Mutating an antibody Fv against a cupin domain

The target is a cupin domain-containing protein from Rhodoligotrophos, possibly a single domain of it. Its site combines strands and loops, with acidic side chains beside nonpolar patches.

Target sequence: MGIITLDRHAPDSPKPEADRPGKVISGNPTNITWNFTEHEDGRLVSGMWESEVGKWEASFPEWEFCHIISGEVIITVGNKATTYRAGDAFVMEPGLVCTWEVTQKLLKHYVILAPKG

The binder is an Fv with a heavy chain (HC) and a light chain (LC), each numbered sequentially.

Starting design: VH: QVQLVQSGAEVKKPGSSVKVSCKVSGGEFSKDIINWVRQAPGQGLEWMGRIFTKFGKTNYAQKFQGRVTITADESTSTAYMELSSLRSEDTAVYYCARSRLFSRKVIWGQGTMVTVSS VL: DIQMTQSPSSLSASVGDRVTITCQASQDIRLYLNWYQHKPGKAPNLLISDVFLSQTGVPSRFSGSGSGTHFTFTISSLQPEDIATYYCQHGYHLPPSTFGQGTKLEIK

Residues labelled HC or LC are the binder's. Initially, HC loops reach target Lys15, Glu17, Asp41 and the patch around Val45, while LC loops cover target Lys23, Pro61 and Pro115. All structures and outcomes here come from prediction, and real binding may differ.

1. The mutant with HC Lys57Asn and HC Arg100His behaves in the model as a badly compromised binder relative to the start. HC Lys57 originally forms a salt bridge with target Asp41, and HC Arg100 with target Glu17. The mutant cannot be placed reliably, so its contacts are unknown, but removing positive charges facing acids is a plausible cause.

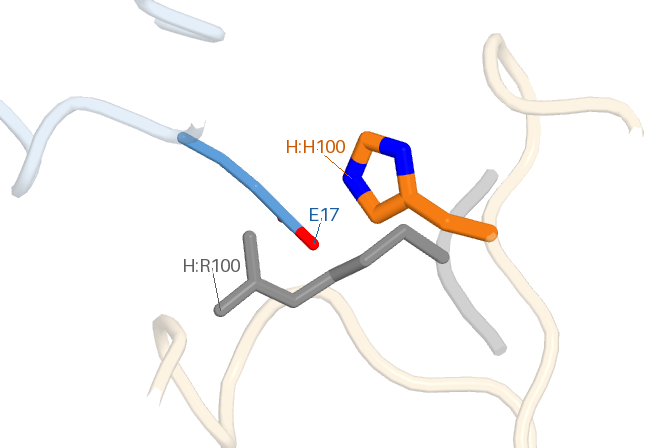
HC Arg100His beside target Glu17, with the old side chain gray, the new one orange and target residues blue. In every panel, a dashed line is a polar contact in that particular model; the discussion ignores those that don't recur across predictions.

2. The sequence containing HC Arg104Lys and LC Tyr92Asp is predicted to bind more tightly than the start. HC 104 loses its salt bridge to target Glu62, and LC 92 makes no lasting contact either way. LC His93, however, now rests against target Arg43 and Ala114, so the benefit may be indirect. Both mutations carry forward.

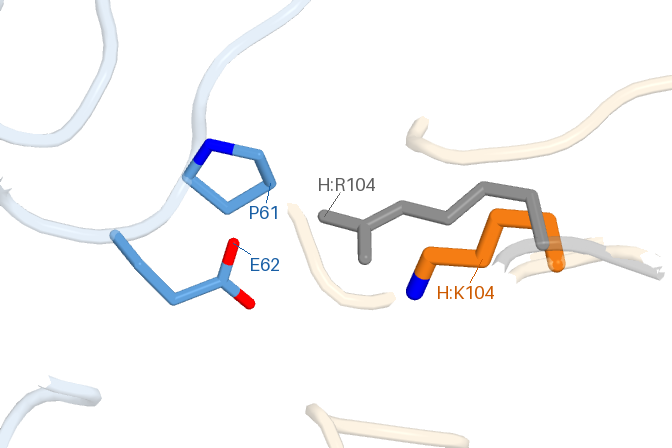
HC Arg104Lys with target Pro61 and Glu62.

3. LC Tyr32Phe with LC Thr56Ser leaves the predicted hold much looser than in the best design so far. LC Phe32 still meets target Pro61 and Pro115 but lacks the hydroxyl that hydrogen-bonds to target Glu62. LC 56 also loses hydrogen bonds to the backbone of target Pro21 and Gly22. Either loss could matter.

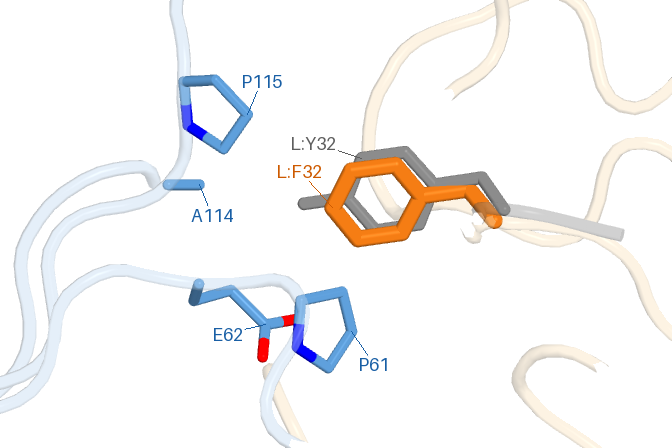
LC Tyr32Phe with target Pro61, Glu62, Ala114 and Pro115.

4. With LC Phe52Ser and LC Pro95Lys, predicted binding improves. LC 52 gives up its contact with target Val97, while LC Lys95 reaches target Gly117, which the proline did not. LC Leu94 takes over from LC His93 against target Arg43, and HC Leu101 meets target Val45. Neither mutation can be credited alone, and both join the best design so far.

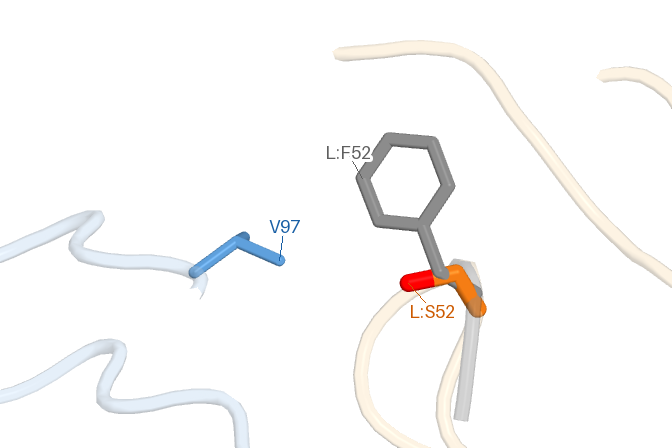
LC Phe52Ser beside target Val97.

5. In silico, HC Gly27Glu with HC Arg100Tyr should sharply lower affinity. HC Gly27 only grazes target Lys15, whereas HC Arg100 pairs with target Glu17. No dependable complex emerges, but tyrosine cannot supply that positive charge, which may explain the decline.

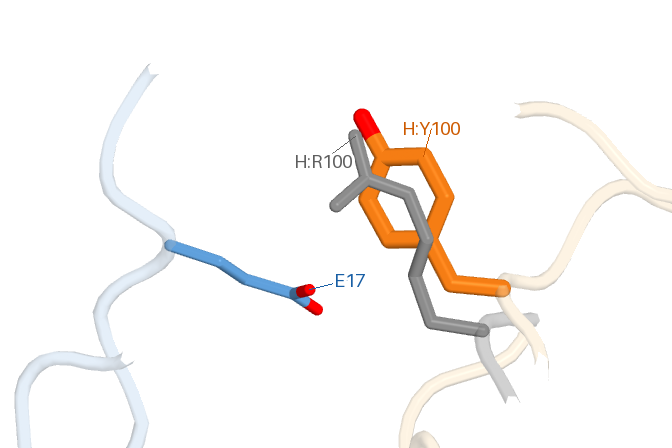
HC Arg100Tyr beside target Glu17.

6. The mutant with HC Gly26Asp and HC Gly27Trp behaves as a far poorer binder in the model. Both glycines brush target Lys15; afterwards the aspartate makes no lasting contact, the tryptophan lies against that lysine, and HC Glu28 reaches target Pro14. These contacts do not explain the loss. Perhaps the loop needs backbone angles that glycine adopts most easily.

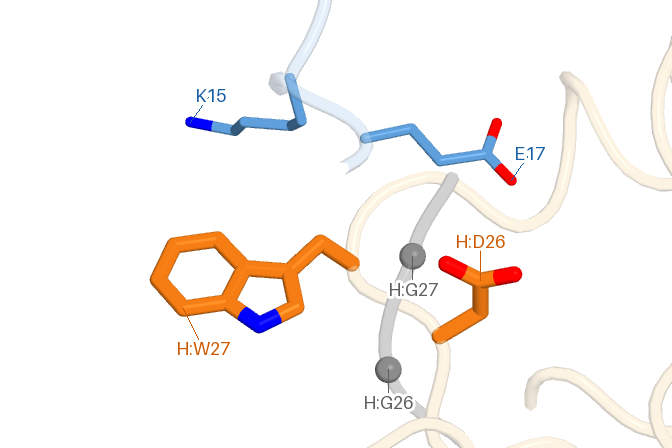
HC Gly27Trp and HC Gly26Asp with target Lys15 and Glu17.

7. The sequence containing HC Arg98His and LC Leu31Ile is expected to bind much more loosely. HC Arg98 also forms a salt bridge with target Glu17, and LC Leu31 sits against target Pro61 and Gly95. The mutant's placement is uncertain. A short, mostly neutral histidine may fail to hold the acid, or isoleucine's branch near the backbone may fit poorly.

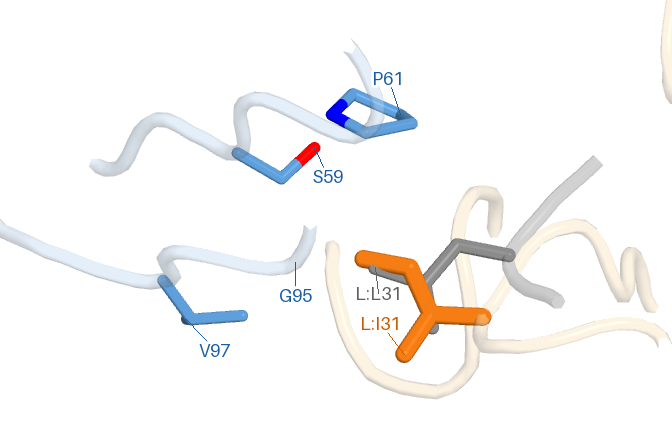
LC Leu31Ile with target Ser59, Pro61, Gly95 and Val97.

8. LC Arg30Phe with LC Leu31Tyr leaves the modelled hold far looser. LC Arg30 lies along target Pro115 and hydrogen-bonds to the backbone of target Lys116; phenylalanine merely skims the latter. LC Tyr31 keeps target Gly95 but loses target Pro61. Contacts also disappear at HC Leu101, HC Phe102 and LC Thr56, suggesting that the rings disturb how the whole Fv sits.

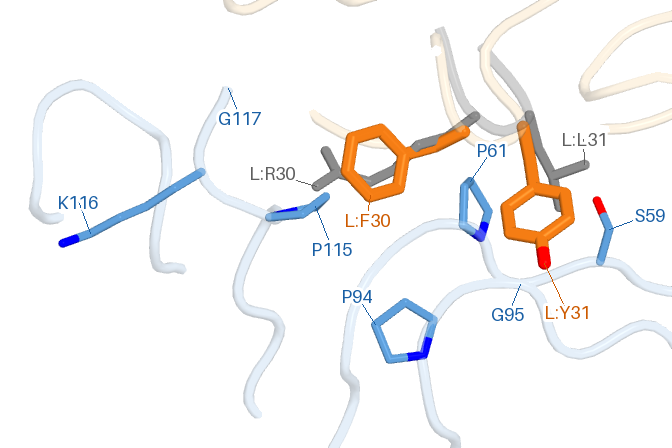
LC Leu31Tyr and LC Arg30Phe with target Pro61, Gly95, Pro115, Lys116 and neighbours.

9. With HC Gly27Trp and HC Arg100Asn, predicted binding weakens greatly. Asparagine lacks the reach and charge that HC Arg100 offers target Glu17, and the model finds no trustworthy arrangement. The tryptophan, replacing a glycine near target Lys15, also appears in mutant 6 and may share the blame.

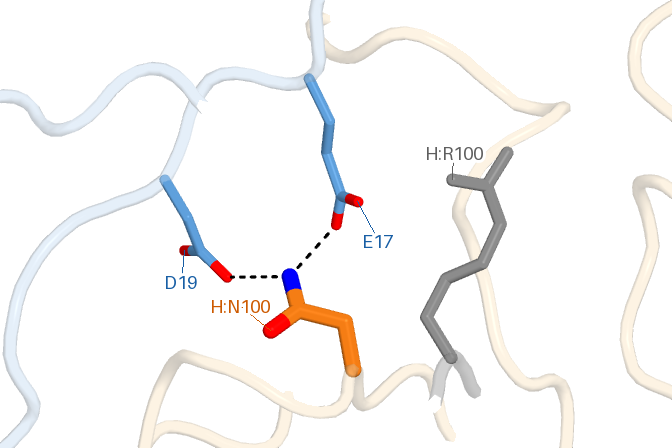
HC Arg100Asn with target Glu17 and Asp19.

10. In silico, LC Ile29Val with LC Ser54Thr should raise affinity. LC 29 has no lasting target contact either way, and LC 54 goes from resting on target Lys23 to grazing it and target Gly22. Nearby, LC Asp50 gains a hydrogen bond to target Ser59, and LC Leu53 reaches target Glu57. The loop may simply settle better. Both mutations enter the best design so far.

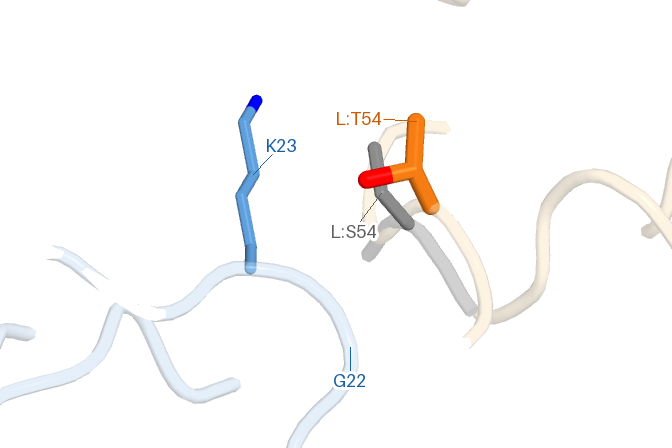
LC Ser54Thr with target Gly22 and Lys23.

11. The mutant with HC Glu28Asp and LC Arg30Gly behaves as a weaker binder in the model. The shorter HC Asp28 still touches target Lys15 but no longer hydrogen-bonds to its backbone. LC Gly30 loses the arginine's contacts with target Pro115 and Lys116. Reach seems to matter, and a regained salt bridge between HC Lys57 and target Asp41 does not compensate.

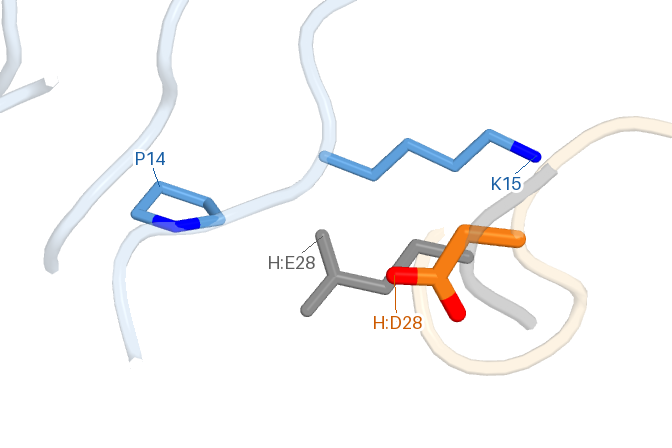
HC Glu28Asp with target Pro14 and Lys15.

12. The sequence containing HC Ser103Asn and LC Tyr32Asn is predicted to bind far more loosely. HC Ser103 only brushes target Asp19, while LC Tyr32 covers target Pro61 and hydrogen-bonds to target Glu62. This mutant cannot be positioned with confidence. Together with mutant 3, it suggests that LC 32 needs a hydroxyl held out on a ring, though neither isolates that position.

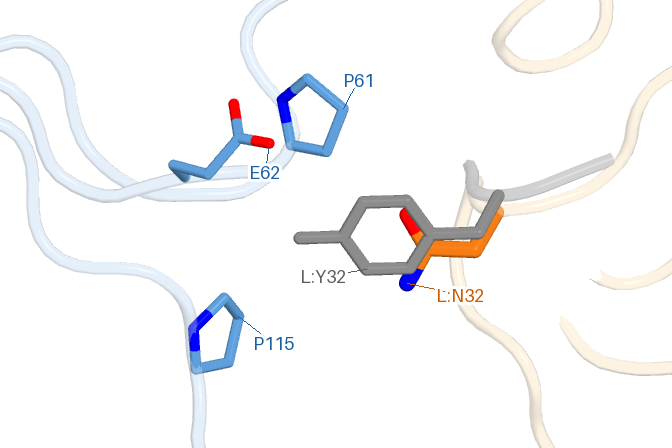
LC Tyr32Asn with target Pro61, Glu62 and Pro115.

13. HC Lys57Arg with LC Thr54Tyr leaves the predicted hold much looser. HC 57 stays against target Asp41 and adds a hydrogen bond to its backbone. LC 54 now presses on target Gly22 and Lys23, with a backbone hydrogen bond to the glycine. However, LC Asp50 comes close to target Glu62, a like charge, and HC Phe55 and LC Leu31 lose contacts. Those costs may outweigh the local gains.

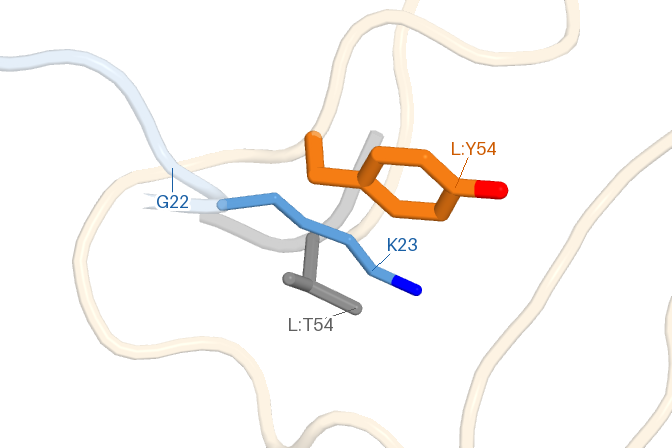
LC Thr54Tyr with target Gly22 and Lys23.

14. With HC Phe102Met and LC Arg30Lys, predicted binding weakens. HC Phe102 spans target Arg43, Val45, Glu62, Ile112 and Ala114; methionine keeps only the valine and isoleucine, adding target Tyr110. LC Lys30 makes no lasting contact, and HC Leu101 loses target Glu38 and Gly42. A broad ring probably fills this patch better than a flexible chain.

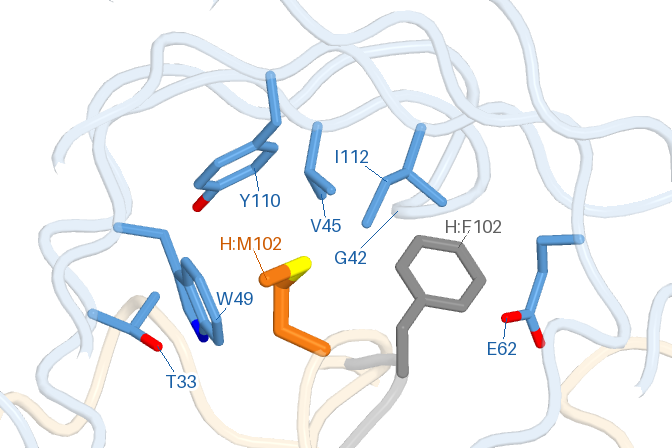
HC Phe102Met with target Val45, Glu62, Tyr110, Ile112 and neighbours.

15. In silico, HC Arg100Met with LC Arg30Lys should lower affinity steeply. Methionine touches target Glu17 but cannot form the salt bridge. LC Lys30 meets target Pro115 without arginine's hydrogen bond to target Lys116. Mutant 14 shares this lysine and suffers less, suggesting that losing the charge at HC 100 is especially costly.

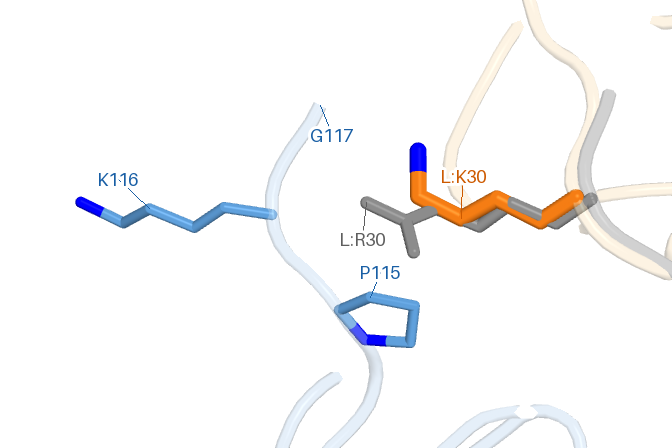
LC Arg30Lys with target Pro115, Lys116 and Gly117.

The best design overall is mutant 10, carrying HC Arg104Lys and LC Ile29Val, Phe52Ser, Ser54Thr, Tyr92Asp and Pro95Lys. It is predicted to bind far better than the start, with a confidently modelled interface.

Final design: VH: QVQLVQSGAEVKKPGSSVKVSCKVSGGEFSKDIINWVRQAPGQGLEWMGRIFTKFGKTNYAQKFQGRVTITADESTSTAYMELSSLRSEDTAVYYCARSRLFSKKVIWGQGTMVTVSS VL: DIQMTQSPSSLSASVGDRVTITCQASQDVRLYLNWYQHKPGKAPNLLISDVSLTQTGVPSRFSGSGSGTHFTFTISSLQPEDIATYYCQHGDHLKPSTFGQGTKLEIK

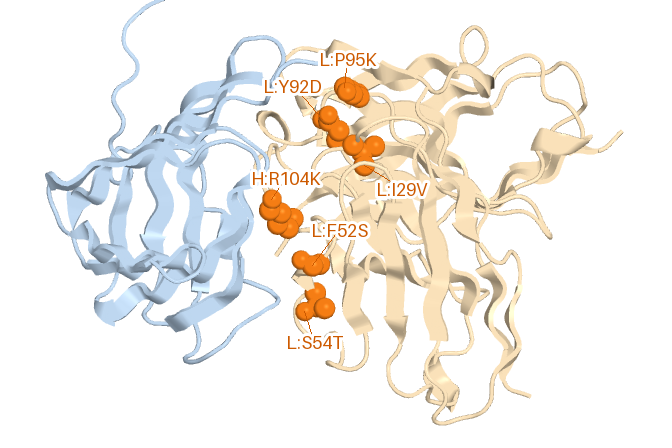
The final complex, target pale blue and binder pale orange, with side chains that differ from the start as orange spheres.

What does this target want? Because mutations come in pairs, each preference is an inference. The predictions favor arginines at HC 98 and HC 100 facing target Glu17, an aromatic ring at HC 102 over target Val45 and Ile112, and tyrosine at LC 32 against target Pro61 and Glu62. They also favor leucine at LC 31, and the reach of HC Glu28 and LC Arg30 for hydrogen bonds to the target backbone. Small polar residues suit LC 52 and LC 54, and lysine suits LC 95.

The predictions disfavor neutral replacements for the arginines facing target Glu17, substitutions of the glycines at HC 26 and HC 27, bulky rings at LC 30, LC 31 or LC 54, and crowding a binder acid against target Glu62.